# Designing a minibinder for a bacterial PUA domain-containing protein

The target is a bacterial PUA domain-containing protein: MMSIRLKSKRDKSVLRRHPWVFSGAISSCEGELAPGETVDVYSADGEWLAAGAFSPDSQIRARIWTWERGAVIDAGFMASVVDQAVSAREGASRLQATTAVRLVNGESDGLPGVIVDRYADTLVCQFLSAGAERWKRELVVALRERVQCSCVFERSDTDARRKEGLPPSAMPST

The starting binder is: QFPFYKFFATLYRKVKKSGGSMDYKIVRKVLKSNKKLLKQFYDEFDADNDEQVDKNFDTVIDEFKIYLGI

This is the structural model for those sequences.
């Protein structure tokens, strides 16, 4: 299990449910630190605060998935957050399928580094964080199950991926 | 809400009106010239010194550009 421990007085943003943990806030790390894998975030006093995705090449060293104790970051979690993001558009925006609509807008929808745009029956995705890359397959499955579409492909911003330490686009178009 | 969203959105609007483009140098110069904003940036983005402020700032502006689609 990977974990990070915050410096004293550096947990304010996490307590306010802001999803970013900067490298300067971290006092120590434990376990095998792999890009995109889930880390537990602890206060200086050892209290569990959140679970997030580890980004070793970014100053945003962890991007938080959840502040809910006991949640497991897995395919079911990804399906649940995708469902919430899509449902918000169906209920709030009354968006018509006349032009492009953004179904997932990263941190705003609890999916740091994930952007999903719909153009008619096609979904165009961006996976811009180590966490988004790690869960990309599960996210695509969740999208295909939740949103009626004939095509899903990736057009991730190349500069954003490079700055995150990610290889060039890892998902070939179909 | 994204910290400093109002600061970045306001700066973007002003730069856009003047016909310029928003870049790291302009935004860092404006931030560093305002002691109150700089202190808030240290506190909010967990920077211990000016070097960390620069690195964290460039990272934050990259995220802001993605969020706004610019």

Nothing here is measured: all structures and binding effects are computational predictions.

## 1. F2L+F4I+D62I

Might the F2L+F4I+D62I variant be expected to bind the target more poorly? No; it is predicted to bind better than the starting design and becomes the current lead.

In the binder's opening loop, position 2 moves from target W20 to P19 and E107, while position 4 in helix 1, previously without a steady partner, settles against target H18 and W20. In helix 4, position 62 trades a salt bridge with target K163 for packing against D159 and A160. Aliphatic side chains may fit these surfaces better, though no single substitution can take the credit.

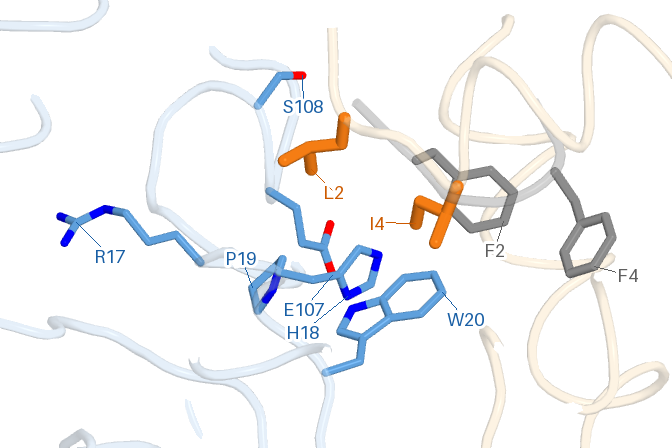
F2L+F4I near target H18, P19, W20 and E107, with old side chains gray, new ones orange and target residues blue. These views use one predicted model apiece and draw its polar contacts as dashes; the description keeps to bonds found in a majority of the models.

## 2. E44K+D46Y+T59Y

May I ask whether E44K+D46Y+T59Y is bad news for binding? Yes, predicted binding is weaker than the current lead's.

Binder E44 in helix 3 and D46 in the following loop give up salt bridges to target R16 and R10, respectively. The new Y46 hydrogen-bonds to target H18, and Y59 in helix 4 to the backbone of target K163. These gains may not repay the lost charge pairs.

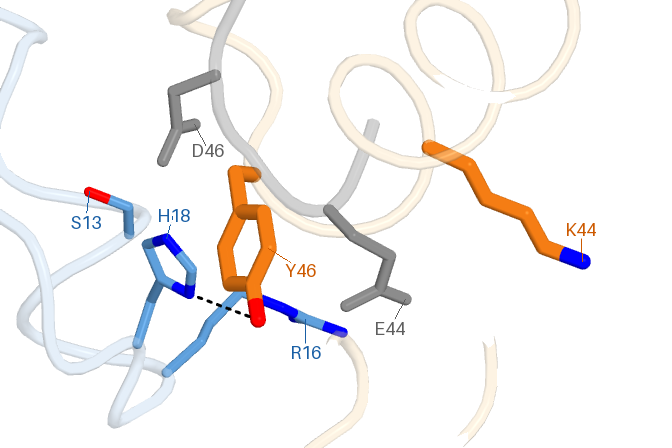
E44K+D46Y near target S13, R16 and H18, with the old binder overlaid on the new pose.

## 3. D48L

What does D48L do to the binder's affinity for the target? It lowers predicted affinity sharply.

In the loop before helix 4, binder D48 forms a salt bridge with target R10. Leucine still touches that arginine but cannot pair with its charge, which suggests that contact alone is insufficient here.

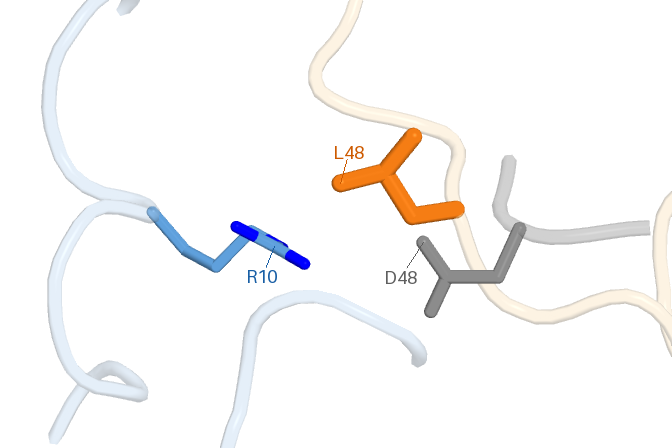
D48L beside target R10.

## 4. I4F+T59D+I62D

I hope you don't mind my asking, but does I4F+T59D+I62D reduce the binder's hold on the target? Yes, the modelled hold is greatly reduced.

Binder F4 keeps target H18 and W20 and adds P19. In helix 4, both aspartates pair with target K163, at the expense of packing against Q59, I60, D159 and A160. Salt bridges appear to be a poor replacement for that packing.

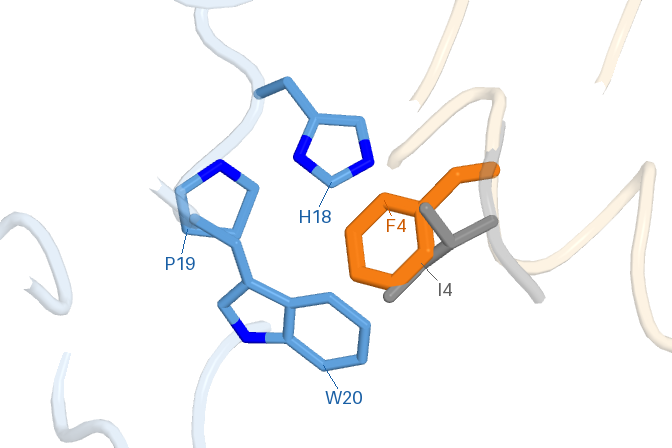
I4F beside target H18, P19 and W20.

## 5. E44M+F45W+K55D

Might E44M+F45W+K55D be expected to bind more poorly? Yes, much poorer binding is expected.

In helix 3, binder M44 rests against target H18 instead of pairing with R16, and the larger ring at 45 reaches target W20 as well as F22. In helix 4, position 55 loses most of its contact with target Q59. The missing salt bridge is one plausible cause.

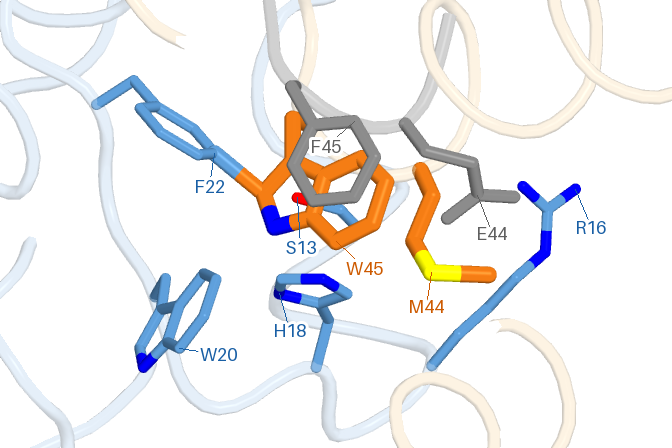
E44M+F45W near target R16, H18, W20 and F22.

## 6. L2Y+Y5D+N56S

Is L2Y+Y5D+N56S bad news for binding? Yes, it is predicted to weaken binding.

Binder Y2 leaves target P19 to lie against W67, E107 and S108. In helix 1, D5 hydrogen-bonds to target S108, which the tyrosine only grazes, and S56 in helix 4 retains target F22. Elsewhere, binder E44 loses its salt bridge with target R16, perhaps offsetting the gains.

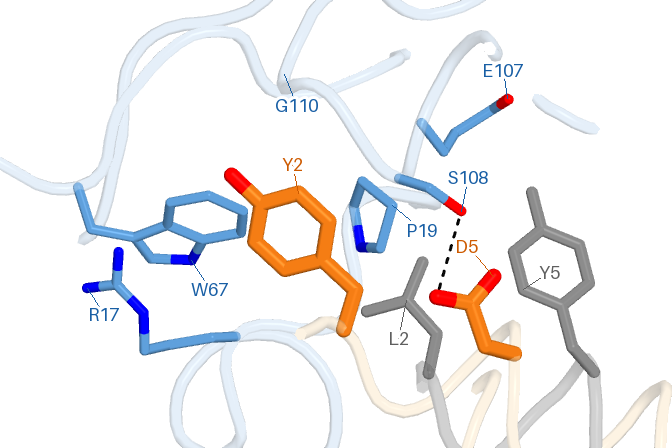
L2Y+Y5D near target P19, W67, E107 and S108.

## 7. P3L+I4L+F45W

What does P3L+I4L+F45W do to affinity? It lowers the computed affinity.

In helix 1, binder position 3 stays at the fringe of the interface, and L4 meets target H18 and W20 just as isoleucine does. Tryptophan at 45 again adds target W20. These contacts do not explain the decline.

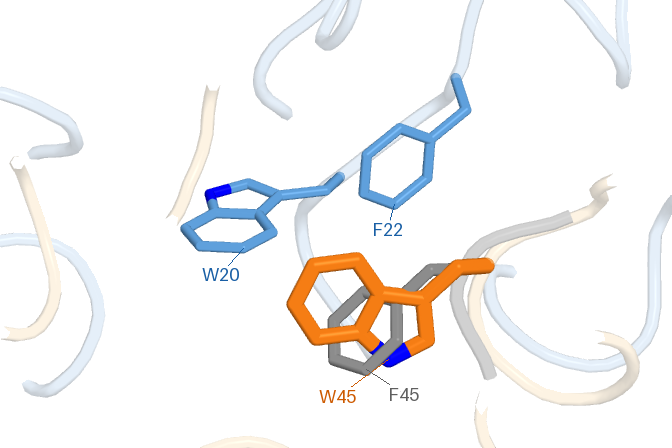
F45W beside target W20 and F22.

## 8. E44K

Does E44K loosen the binder's hold on the target? Yes, the predicted hold is far weaker.

This variant isolates one substitution from variant 2. Binder position 44 loses its salt bridge to target R16, and the lysine only brushes target H18. Replacing an arginine's acidic partner with another positive charge probably accounts for the loss.

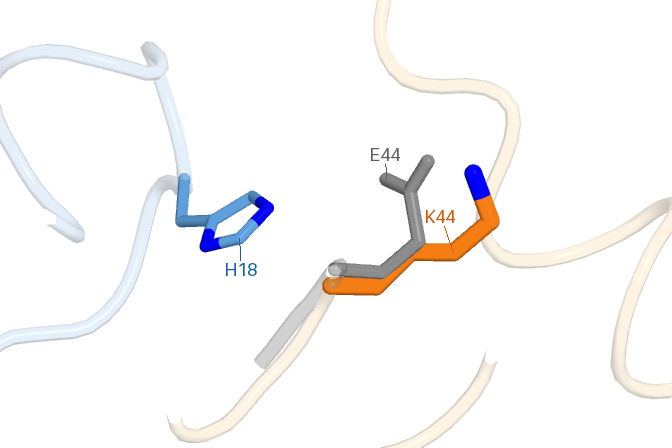
E44K near target H18, with the old binder overlaid on the new pose.

## 9. K55N+I66W+G69Q

Might K55N+I66W+G69Q be expected to bind more poorly? Yes, far poorer binding is expected.

In the current lead, K55 touches target Q59, and G69 in the tail has no steady partner. Binder I66 in helix 4 nestles against target I115, L128 and D157, with a backbone hydrogen bond to R102. Tryptophan may be too bulky there, but the variant cannot be placed reliably on the target, so its contacts are unknown.

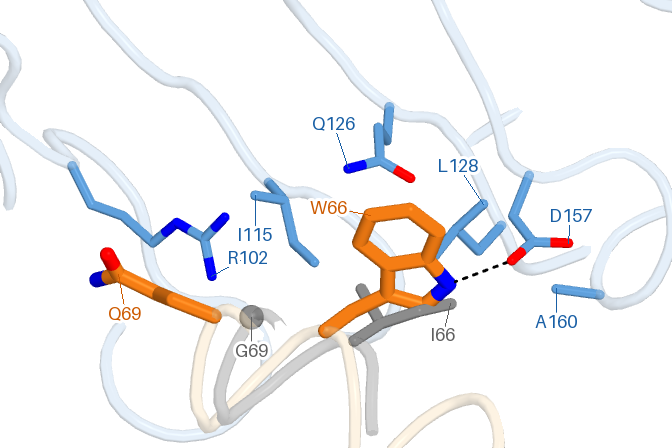
I66W+G69Q with target R102, I115, L128 and D157.

## 10. P3A+I4K+I66Y

May I ask whether P3A+I4K+I66Y is bad news for binding? Yes, the prediction is very bad news.

Binder A3 has no steady contact, while K4 keeps target H18 and W20 and hydrogen-bonds to S13. Nearby, binder L2 comes away from target P19 and E107. Tyrosine at 66 retains only target L128, so lost packing at either end of the binder could be responsible.

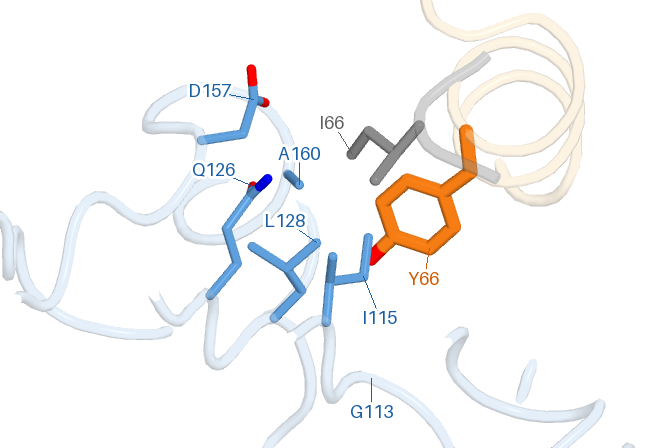
I66Y near target I115, L128 and D157.

## 11. E44Q

What does E44Q do to affinity? It lowers predicted affinity substantially.

Glutamine has nearly the shape of glutamate but no charge. The salt bridge to target R16 disappears, leaving only glancing contact with target S13, R16 and H18. Together with E44K, this suggests that the negative charge itself matters.

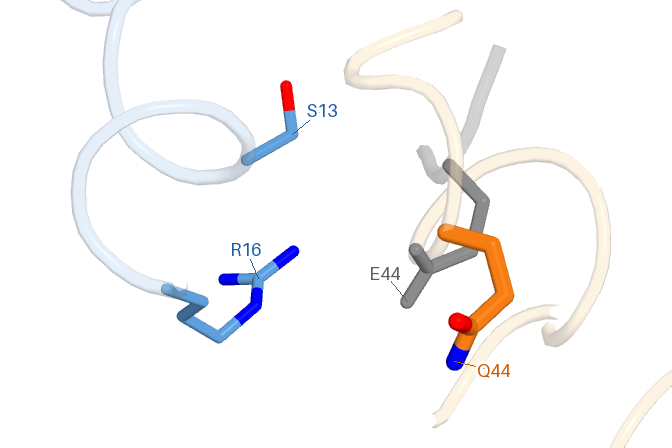
E44Q near target S13 and R16.

## 12. Y5F+I62L+I66Q

If you don't mind my asking, does Y5F+I62L+I66Q reduce the binder's hold? Yes, the computed hold is much reduced.

Binder position 5 loses its light touch on target E107 and S108, and position 62 shifts from target D159 toward K163. Glutamine at 66 keeps target L128 and hydrogen-bonds to D157, but loses I115 and R102. A polar amide may suit this partly hydrophobic patch poorly, although its effect is not isolated.

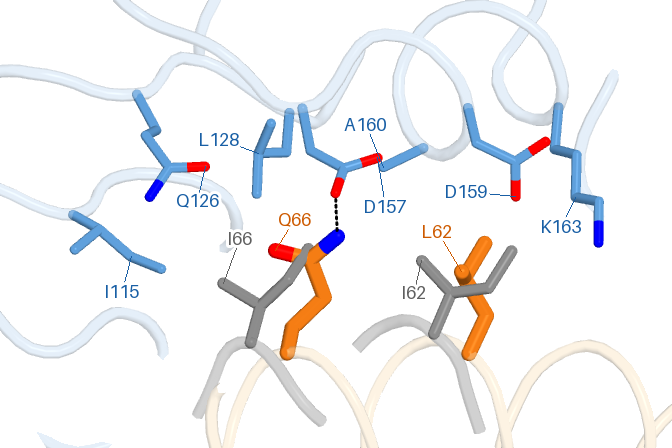
I62L+I66Q near target I115, L128, D157, A160 and K163.

## 13. I26K+Q52E+T59F

Might I26K+Q52E+T59F be expected to bind more poorly? No; better binding is predicted, and all three substitutions join those of variant 1 in the current lead.

In helix 4, binder position 52 goes from no steady contact to a salt bridge with target R10. Phenylalanine at 59 keeps target Q59 and I60 and spreads onto S58 and K163. Either gain could help, whereas position 26 in helix 2 has no steady target contact before or after.

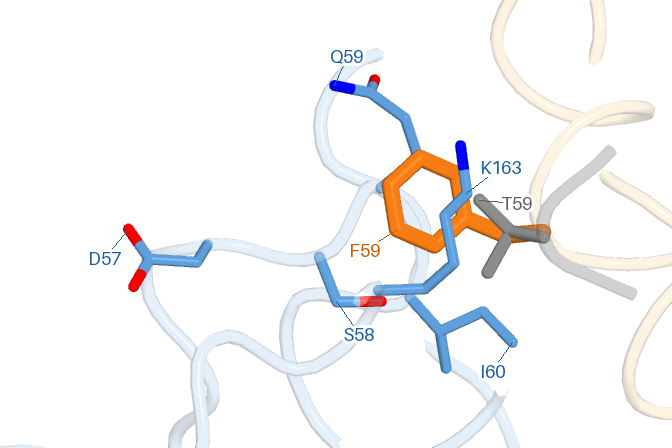
T59F among target D57, S58, Q59, I60 and K163.

## 14. I4F+F59D+I62D

Is I4F+F59D+I62D bad news for binding? Yes, predicted binding falls far below the current lead's.

As in variant 4, binder F4 adds target P19, and both aspartates pair with target K163. Position 59 still touches target Q59 and I60 but loses S58, while position 62 loses its packing against target A160 and K163. This surface seems to prefer nonpolar partners, though I4F accompanies the aspartates both times and may share the blame.

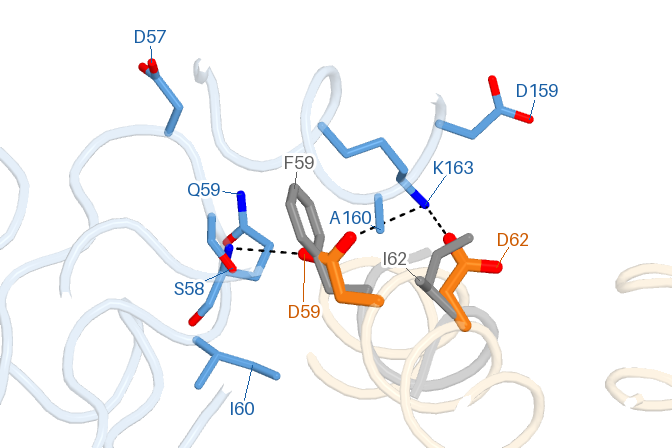
F59D+I62D near target S58, Q59, I60, A160 and K163.

## 15. Y5V

What does Y5V do to affinity? It lowers modelled affinity greatly.

In the current lead, Y5 in helix 1 lies against target S108, which the shorter valine scarcely reaches. The ring's reach may matter, but this small change in contact does not fully explain so large a drop.

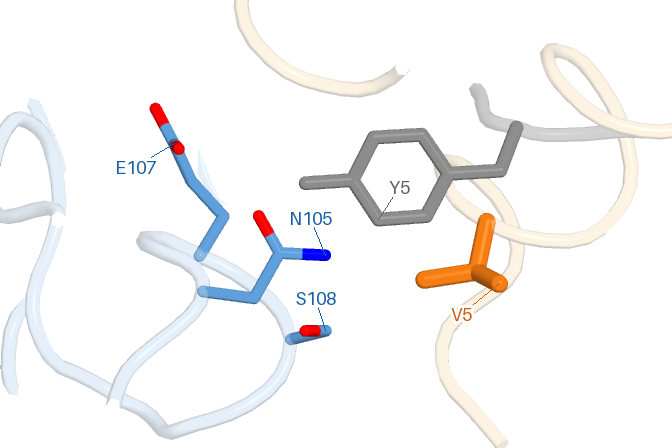
Y5V near target N105, E107 and S108.

## 16. Y42K

Does Y42K reduce how well the binder holds onto the target? No, the predicted hold becomes much firmer, and this variant becomes the current lead.

Neither side chain at position 42 in helix 3 makes steady contact with the target. However, neighboring binder D43 gains a salt bridge to target R16, I4 gains packing against target P19, and D48 against target R10, while F45 leaves target H18. The benefit is probably indirect, perhaps through a shift in how helix 3 sits.

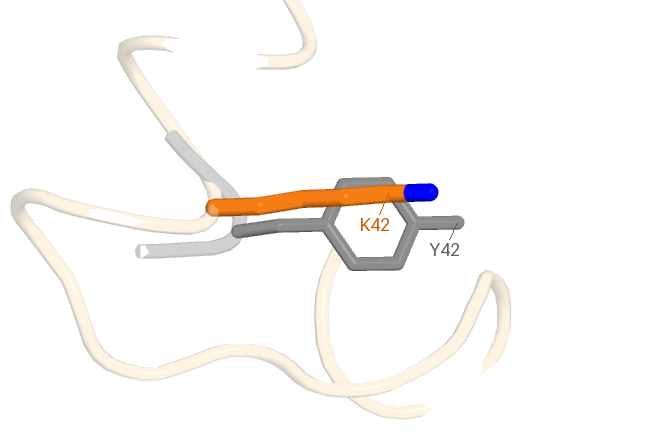
Y42K, with no target residue close enough to be drawn.

## What the target wants from a binder

The best design is variant 16, which carries F2L+F4I+I26K+Y42K+Q52E+T59F+D62I and is predicted to bind far better than the starting binder.

Its sequence is: QLPIYKFFATLYRKVKKSGGSMDYKKVRKVLKSNKKLLKQFKDEFDADNDEEVDKNFDFVIIEFKIYLGI

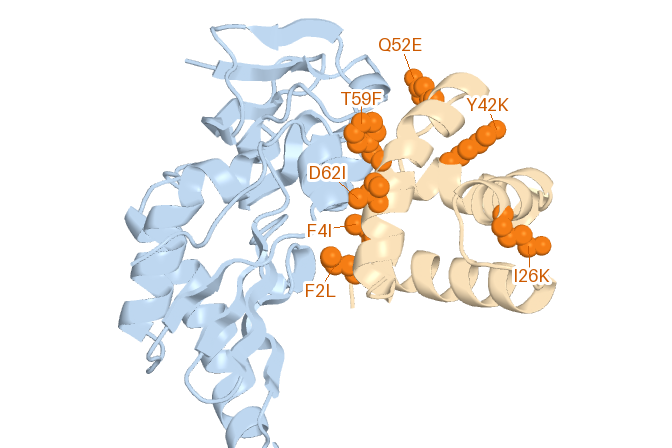
The final complex, with the target pale blue, the binder pale orange and side chains that differ from the start as orange spheres.

The predictions favor acidic side chains facing the target's arginines: binder D46, D48 and E52 around target R10, D43 at target R16, and E63 at target R63. They also favor keeping binder E44, which pairs with target R16 in earlier designs and hydrogen-bonds to target H18 in the final one.

Elsewhere they mostly favor nonpolar packing. Binder L2 and I4 cover target E107 and the stretch from H18 to W20, while binder F45 and V60 meet target F22. Helix 4 does best with phenylalanine at 59 over target D57 to I60, isoleucine at 62 against target A160 and K163, and isoleucine at 66 against target L128. Tyrosine is preferred at binder position 5, and lysine over tyrosine at 42, despite its lack of direct contact.

The predictions argue most directly against removing the binder's negative charge at 44 or 48, or shrinking Y5 to valine. On the weaker evidence of combined substitutions, they also discourage aspartates at 59 and 62, tryptophan at 45, and aromatic or polar replacements at 66.